User: The target is a zinc-binding Pro-Ala-Ala-Arg (PAAR) domain-containing protein from Rhodanobacteraceae.

Target sequence: MTGRLIVVGDLHSHGGTMEHGCAHARIDGLAIVRLGDEAACPQHGKTRVATASSGIRYHGAVAACDGDELECGAVLMARQHRVTRI

Starting nanobody binder, numbered sequentially along the chain: QVQLVESGGGLVQAGGSLRLSCAASGFTISDDNAWWYRQAPGKEREWVAAINSDGSRTWYADSVKGRFTISRDNAKNTVYLQMNSLKPEDTAVYYCNVARYLPNLPPVRYWGQGTQVTVSA

Co-folded model of the target and the binder:
Amino acid sequence: MTGRLIVVGDLHSHGGTMEHGCAHARIDGLAIVRLGDEAACPQHGKTRVATASSGIRYHGAVAACDGDELECGAVLMARQHRVTRI
Amino acid sequence: QVQLVESGGGLVQAGGSLRLSCAASGFTISDDNAWWYRQAPGKEREWVAAINSDGSRTWYADSVKGRFTISRDNAKNTVYLQMNSLKPEDTAVYYCNVARYLPNLPPVRYWGQGTQVTVSA
């Protein structure tokens, strides 16, 4: 199953930006966001990735994808360009 | 050239309804997520609602859930906020925000100039 992974710069439903990701795993130059990575929420302040449903690990942590949640309840919203497989 | 323009605000009595529009020009929003925010006098801007690019998923702040509906018409390059059962505490300037996707860069956020909504008791 192909899912849209979350990278640094992507936004969440509360309107904040994903600021931290894996230094050693990148898509198009942008670090992949994983379970436990820190984010800022305009309503709740410092928060972290609470779920990660991709099934893919990068350096020991599972990558987050579209629909995963922060501790504050915000939902991660992947870039809207399609991730296409054959 | 890139511009978001909100419209549809106004003065309405409590219990009334308004429909806000956010029209984009200079770019196509069909690949972009969109949000509504509001800012009351003397308060920080707060998030109201969000919608994904094809409109299949929507999210709402607890204070407006069940009363407000975000929607989009990608053919008209426009995002909407239907506001029902309005209360005086909904009085604010309402802003539309779109995160325009750029290759190899974080999304660039665009904001409109806002539209005033005033709800009288």
């Amino acid at each position: 199953m192909t899912g849209r992974l979350i990278v640094v710069g992507d936004l969440h439903s509360h309107g904040g930006t994903m600021e931290h990701g894996c230094a050693h795993a990148r898509i198009d130059g942008l670090a992949i966001v994983r379970l436990g990575d820190e984010a800022a929420c305009p309503q709740h302040g410092k928060t972290r990735v609470a779920t990660a449903s991709s099934g893919i690990r990068y350096h020991g942590a599972v990558a987050a994808c579209d629909g995963d949640e922060l501790e504050c309840g915000a939902v991660l919203m992947a870039r809207q360009h399609r991730v296409t497989r054959i | 050239q890139v511009q978001l323009v909100e419209s549809g605000g106004g003065l309405v009595q409590a219990g009334g309804s308004l429909r806000l529009s956010c029209a984009a020009s200079g770019f196509t929003i069909s690949d972009d997520n969109a949000w509504w925010y509001r800012q009351a006098p003397g308060k920080e801007r707060e998030w109201v609602a969000a919608i994904n690019s094809d409109g299949s998923r929507t999210w709402y702040a607890d204070s407006v859930k069940g009363r407000f509906t975000i929607s989009r018409d990608n053919a008209k390059n426009t995002v909407y906020l239907q506001m029902n059962s309005l209360k005086p505490e909904d009085t604010a300037v309402y802003y539309c925000n779109v995160a325009r996707y750029l290759p190899n860069l974080p999304p660039v956020r665009y904001w409109g100039q806002g539209t005033q909504v005033t709800v009288s008791a």

Expert: All structures and binding changes here are computed predictions, not measurements.

User: Is binding lower or higher after changing the binder's asparagine 52 to tyrosine?

Expert: Lower, by prediction. Asn52 in CDR2 only grazes target Met77, and with tyrosine the binder cannot be placed reliably. The large ring may not fit there.

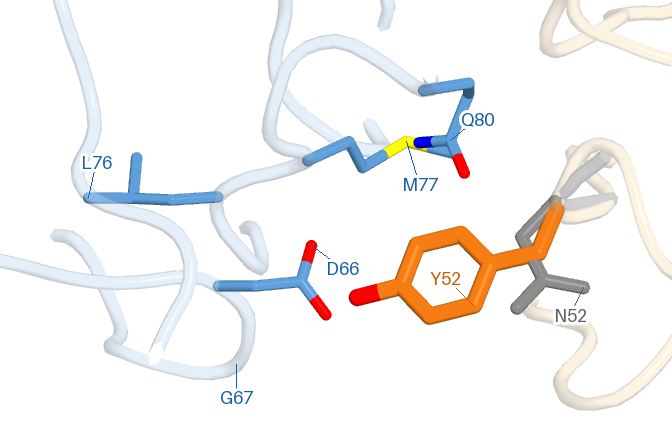
Asparagine 52 to tyrosine, overlaid on the baseline pose near target Asp66 and Met77, with the old side chain gray, the new orange and target residues blue. Each close-up shows one of several predicted models, with close polar atoms joined by dashes; a bond that most other predictions lack is treated as absent in the text.

User: Would asparagine 33 to aspartate, serine 53 to threonine and arginine 57 to tryptophan likely compromise the binder's hold?

Expert: Yes, a weaker hold is predicted. In the baseline, binder Asn33 and Ser53 rest against target Met77 and Gln80, while binder Arg57 forms a salt bridge with target Asp66. Losing that charge pair is a plausible cost, but the new pose is uncertain and the replacements cannot be separated.

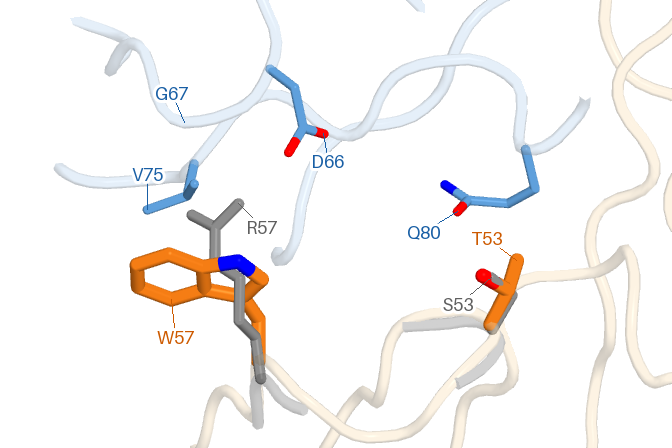
Arginine 57 to tryptophan and serine 53 to threonine, overlaid on the baseline pose near target Asp66 and Gln80.

User: True or false: compared with the baseline, alanine 50 to isoleucine changes binding very little.

Expert: False; predicted binding deteriorates. Ala50 in CDR2 fits against target Ser13 and Met77. Isoleucine yields no dependable pose, suggesting too little room for a branched side chain.

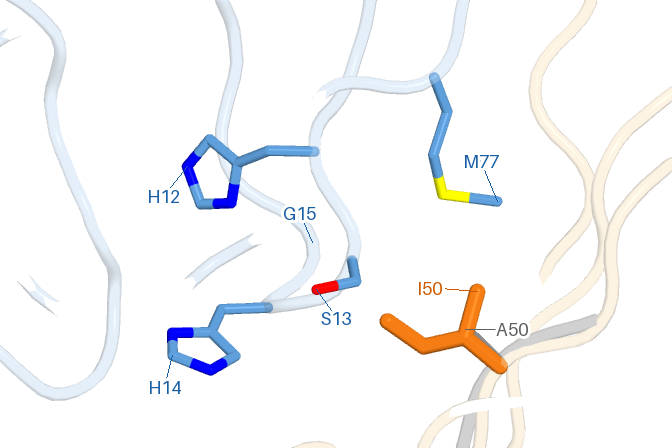
Alanine 50 to isoleucine, overlaid on the baseline pose near target Ser13 and Met77.

User: Is binding lower or higher after aspartate 32 to asparagine and arginine 57 to tyrosine?

Expert: Lower in the model. Asp32 in CDR1 has no lasting target contact, whereas replacing binder Arg57 again removes the salt bridge to target Asp66. That seems the likelier cause, although the variant's placement is unresolved.

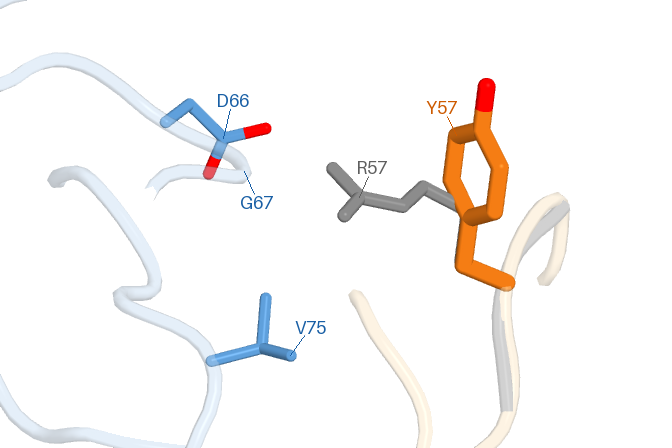
Arginine 57 to tyrosine, overlaid on the baseline pose near target Asp66 and Gly67.

User: Would aspartate 31 to lysine, tyrosine 101 to glycine and leucine 105 to arginine likely compromise the hold?

Expert: Yes, it is expected to weaken. Binder Asp31 only brushes target Gln80, but CDR3 holds target Arg79 through the Tyr101 ring and the Leu105 backbone. No trustworthy pose emerges. Glycine removes the ring, and added positive charge may be unwelcome near an arginine.

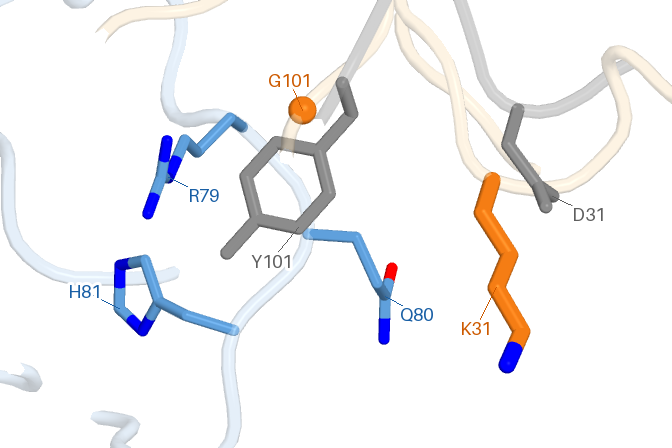
Tyrosine 101 to glycine and aspartate 31 to lysine, with target Arg79, Gln80 and His81.

User: True or false: tryptophan 59 to proline changes binding very little.

Expert: False; predicted binding improves, making this the baseline. In CDR2, proline keeps tryptophan's contacts with target Ser13 and Val75 but gives up Met77. Binder Arg57 now lies against target Asp66 and Gly67 and hydrogen-bonds to the Asp66 backbone, while binder Leu105 loses its bond to target Arg79. The compact ring may let CDR2 settle closer.

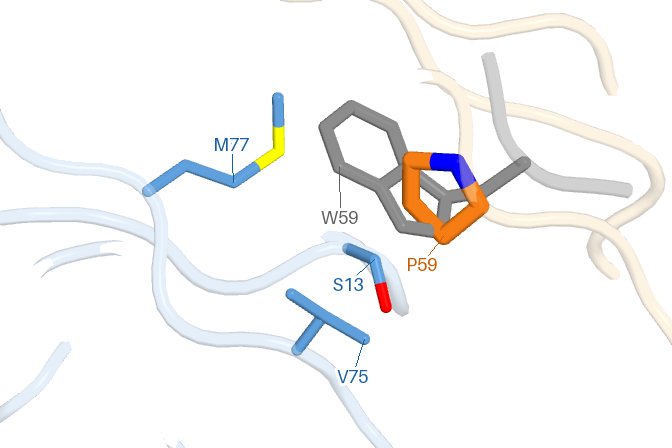
Tryptophan 59 to proline, with target Ser13, Val75 and Met77.

User: Is binding lower or higher after proline 59 to alanine and arginine 109 to lysine?

Expert: Lower, as computed. Alanine hardly reaches target Ser13 and Val75, and binder Arg57 loses its bond to the target Asp66 backbone. Lys109 in CDR3 preserves the hydrogen bond to target Gly15 and leans on target Leu11, so suspicion falls more on the alanine.

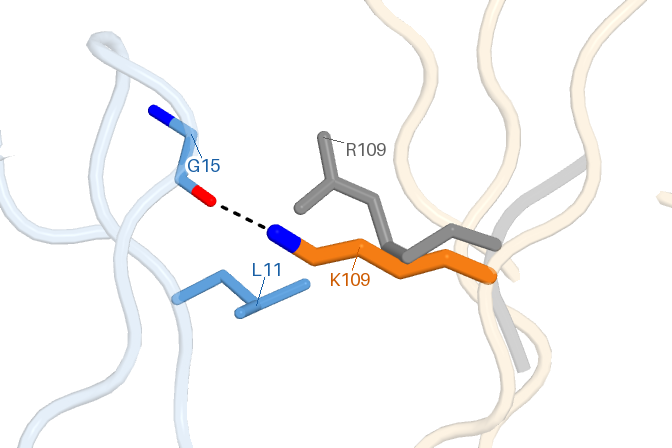
Arginine 109 to lysine, with target Leu11 and Gly15.

User: Would asparagine 33 to tryptophan, tryptophan 35 to tyrosine and proline 59 to tryptophan likely compromise the hold?

Expert: Yes, the predicted loss is large. Binder Trp35 covers target Leu11, Ser13, Gly15 and Met77 and hydrogen-bonds to the His12 and Ser13 backbone. Tyrosine probably cannot reproduce this, binder Trp33 may crowd target Met77, and the helpful proline is gone. Without a reliable pose, blame cannot be divided.

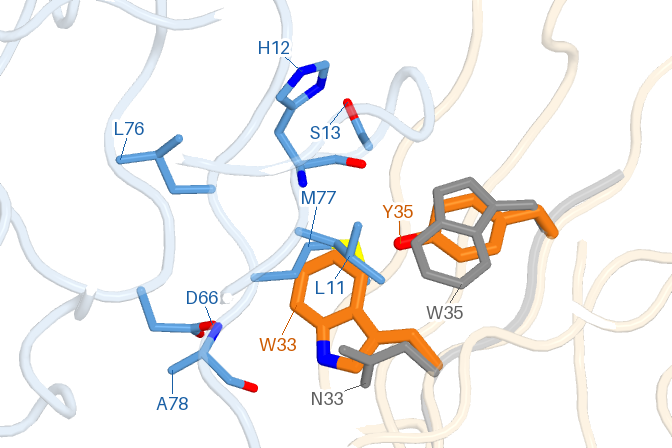
Tryptophan 35 to tyrosine and asparagine 33 to tryptophan, overlaid on the baseline pose near target His12, Ser13 and Met77.

User: True or false: aspartate 31 to tyrosine with arginine 109 to asparagine changes binding very little.

Expert: False; modelled binding deteriorates sharply. In the baseline, binder Asp31 meets target His81 and binder Arg109 bonds to the target Gly15 backbone. Asparagine may be too short, or tyrosine too bulky, but the new arrangement is uncertain.

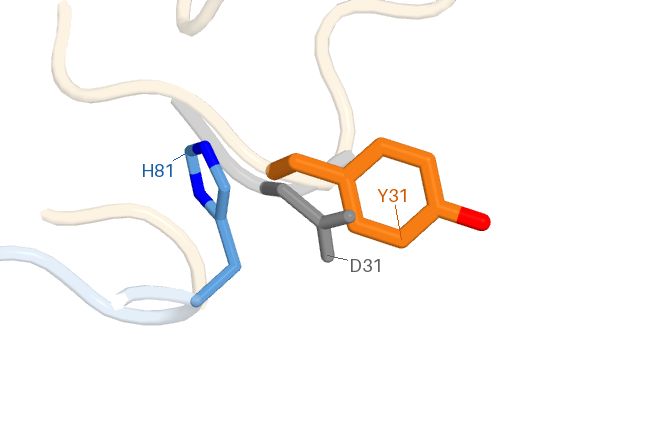
Aspartate 31 to tyrosine, overlaid on the baseline pose near target His81.

User: Is binding lower or higher after tyrosine 101 to glutamine?

Expert: Lower, by prediction. Glutamine retains the contact with target Arg79 and adds packing and a hydrogen bond at target Gln80, while the binder shifts position. These contacts do not explain the decline.

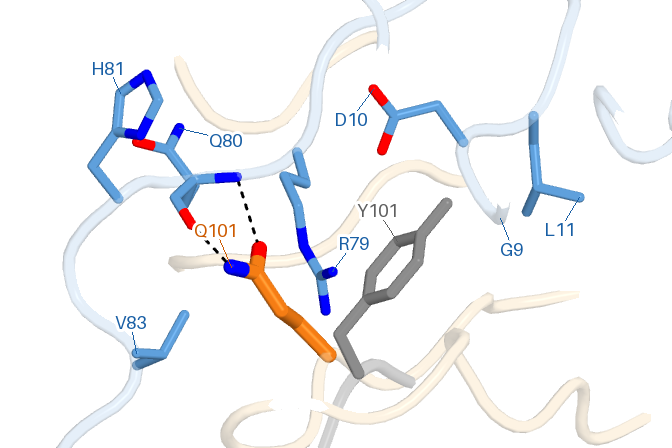
Tyrosine 101 to glutamine, with target Arg79 and Gln80.

User: Would asparagine 33 to histidine, arginine 100 to aspartate and asparagine 104 to tyrosine likely compromise the hold?

Expert: Unlikely; the hold is predicted to tighten, and all three join the baseline. His33 in CDR1 still rests on target Met77 and adds hydrogen bonds to the Met77 and Ala78 backbone. In CDR3, Tyr104 newly reaches target Asp28, while position 100 has no stable contact before or after. Either new interaction could contribute.

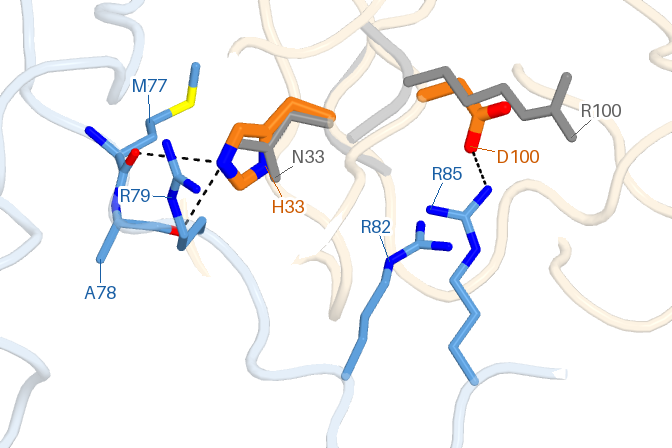
Asparagine 33 to histidine and arginine 100 to aspartate, with target Met77, Ala78 and Arg79.

User: True or false: tyrosine 101 to glutamine with proline 107 to alanine changes binding very little.

Expert: False; computed binding improves, and both are carried forward. Binder Gln101 keeps target Arg79, adds Leu11 and hydrogen-bonds to the Gly9 backbone. Binder position 107 largely releases target Leu11, which binder His33 now touches, and the binder Pro103 backbone bonds to target Arg79. Since glutamine alone was unfavorable earlier, its value probably depends on its neighbors.

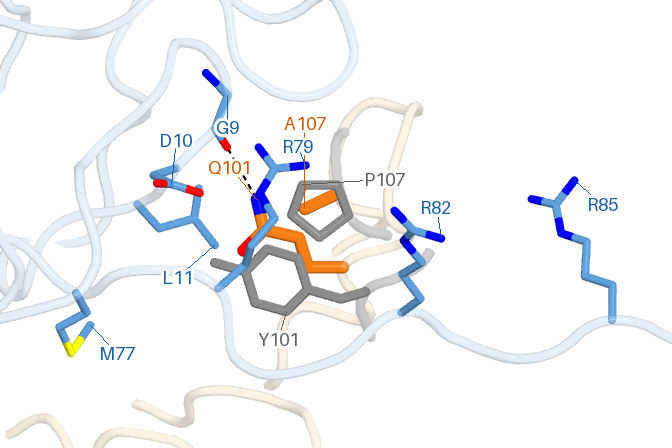
Tyrosine 101 to glutamine and proline 107 to alanine, with target Gly9, Leu11 and Arg79.

User: Is binding lower or higher after asparagine 52 to histidine?

Expert: Lower in the model. Histidine stays against target Met77 and gains hydrogen bonds to target Asp66 and Ala78, yet binder Pro103 loses its bond to target Arg79. As with tyrosine here, a ring may disturb the wider fit.

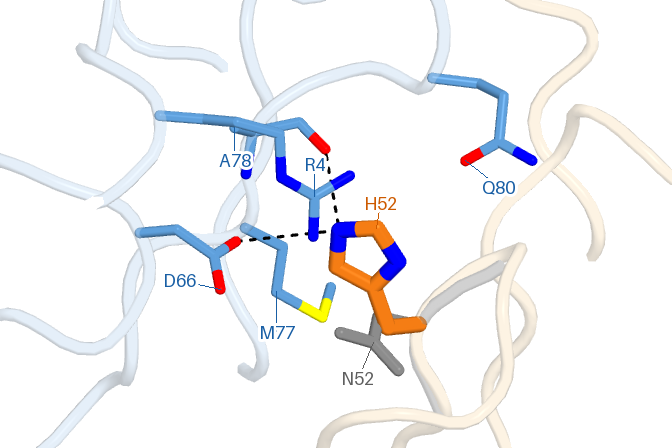
Asparagine 52 to histidine, with target Asp66, Met77 and Ala78.

User: Would arginine 57 to lysine and leucine 105 to isoleucine likely compromise the hold?

Expert: Yes, a looser hold is expected. Lysine keeps the salt bridge to target Asp66 but loses the packing and backbone hydrogen bond there, suggesting that arginine's broad tip offers more than charge. Binder position 105 remains disengaged. Binder His33 and Pro103 also lose their links to target Leu11 and Arg79, respectively.

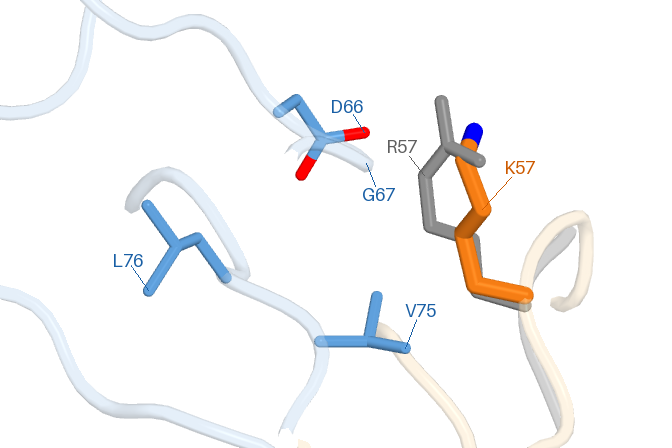
Arginine 57 to lysine, with target Asp66 and Gly67.

User: True or false: leucine 105 to arginine with arginine 109 to glutamine changes binding very little.

Expert: False; predicted binding deteriorates. Neither residue at binder position 105 engages the target consistently. Binder Gln109 merely skims target Leu11 and lacks arginine's bond to target Gly15, perhaps for want of reach. Binder Pro103 also loses its bond to target Arg79.

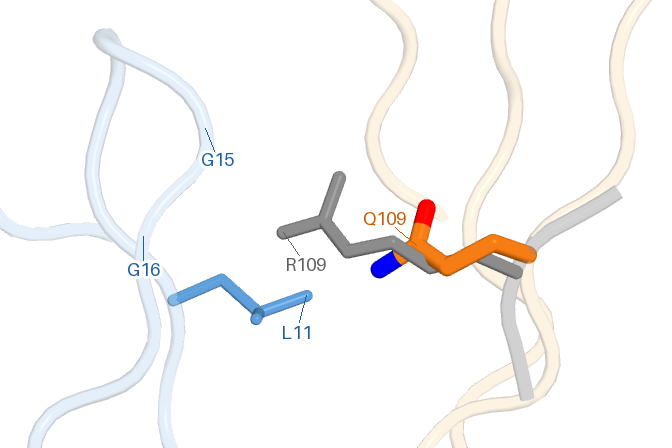
Arginine 109 to glutamine, with target Leu11 and Gly15.

User: Is binding lower or higher after glutamine 101 to tyrosine and leucine 102 to valine?

Expert: Lower, as computed. Tyrosine keeps target Arg79 but forfeits Gly9 and Leu11. The backbone bonds from binder positions 102 and 103 to target Arg79 disappear, as does binder His33's contact with target Leu11. Either replacement could be reshaping CDR3.

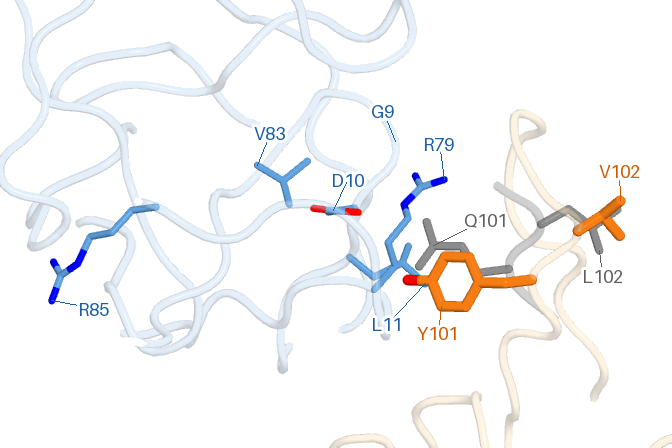
Glutamine 101 to tyrosine and leucine 102 to valine, with target Gly9, Leu11 and Arg79.

User: Would serine 53 to asparagine, aspartate 54 to glutamine and arginine 109 to glycine likely compromise the hold?

Expert: Yes, severely, according to the prediction. Binder position 53 trades its packing and hydrogen bond with target Gln80 for a bond to the target Ala78 backbone, while binder position 54 stays marginal. Glycine abandons target Gly15, and binder Pro103 loses its bond to target Arg79. Losses in two loops may add up.

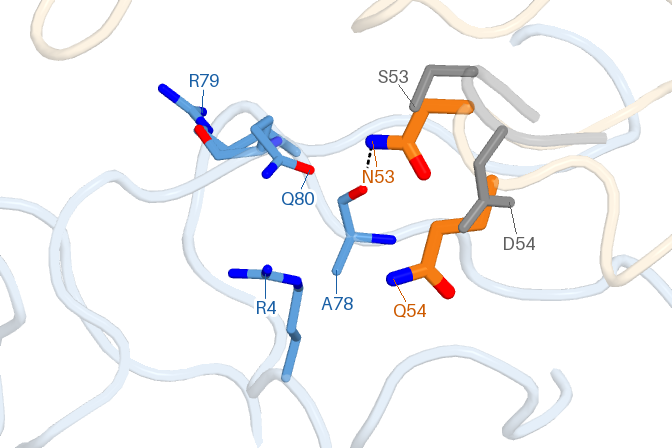
Serine 53 to asparagine and aspartate 54 to glutamine, with target Arg4, Ala78 and Gln80.

User: True or false: aspartate 31 to proline with proline 59 to alanine changes binding very little.

Expert: False; modelled binding deteriorates. Binder position 31 moves from target His81 to Arg82, and alanine again scarcely meets target Ser13 and Val75, possibly leaving a gap. The bond between binder Pro103 and target Arg79 also goes.

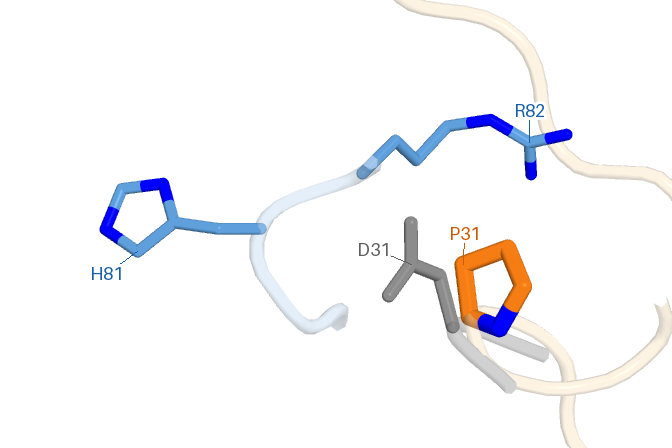
Aspartate 31 to proline, with target His81 and Arg82.

User: Is binding lower or higher after leucine 102 to proline?

Expert: Neither; it is predicted to be essentially the same, so the baseline keeps leucine. Both residues bond to target Arg79 through their backbone, which may explain the tolerance.

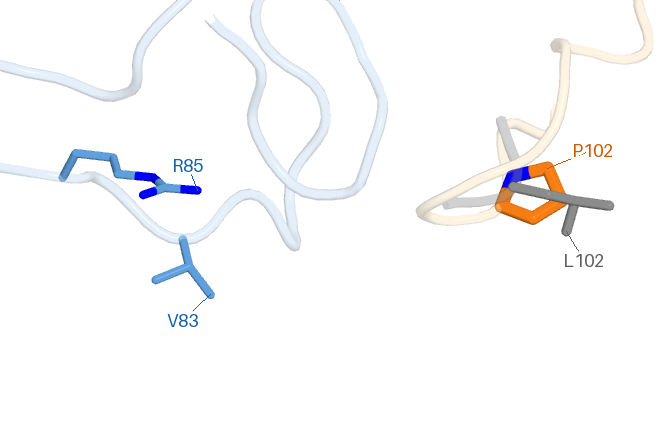
Leucine 102 to proline, with target Val83 and Arg85.

User: Which design is best overall, and what does this target want from a binder?

Expert: The best carries His33, Pro59, Asp100, Gln101, Tyr104 and Ala107. It has a confidently modelled interface and is predicted to bind far better than the starting nanobody.

Its sequence: QVQLVESGGGLVQAGGSLRLSCAASGFTISDDHAWWYRQAPGKEREWVAAINSDGSRTPYADSVKGRFTISRDNAKNTVYLQMNSLKPEDTAVYYCNVADQLPYLPAVRYWGQGTQVTVSA

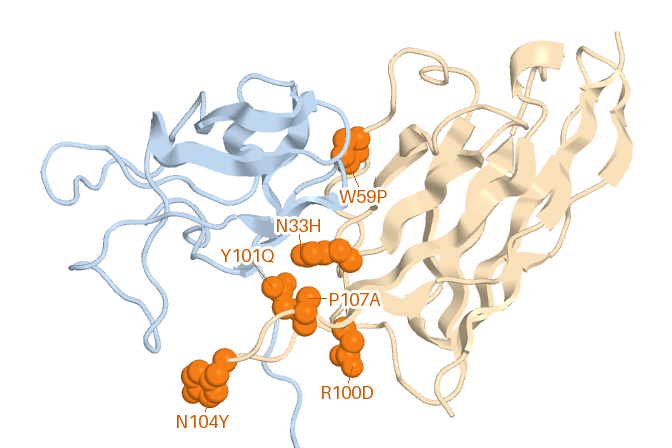
The whole final complex, with the target pale blue, the binder pale orange and side chains that differ from the start as orange spheres.

The predictions favor a binder that covers target Leu11, Ser13 and Met77 while hydrogen-bonding to nearby backbone. Rings able to do both form the core: binder His33, Trp35 and framework Trp47, though none is tested alone. In CDR2, they favor small alanine at 50, modest asparagine at 52 and compact proline at 59, with Ser53 bonding to target Gln80 and Arg57 engaging both the charge and backbone of target Asp66.

In CDR3, they favor a backbone that meets target Arg79 at binder positions 102 and 103, and a long hydrogen-bond donor at 109 for target Gly15. Binder Tyr104 reaches target Asp28, and binder Gln101 suits target Gly9 when accompanied by the other replacements.

They disfavor extra bulk at binder positions 50 and 52, along with variants that replace Arg57 or Arg109 or trim Pro59 to alanine, although that evidence comes from combined replacements. An added hydrogen bond is no assurance of better predicted binding when the pose shifts or contacts elsewhere are lost.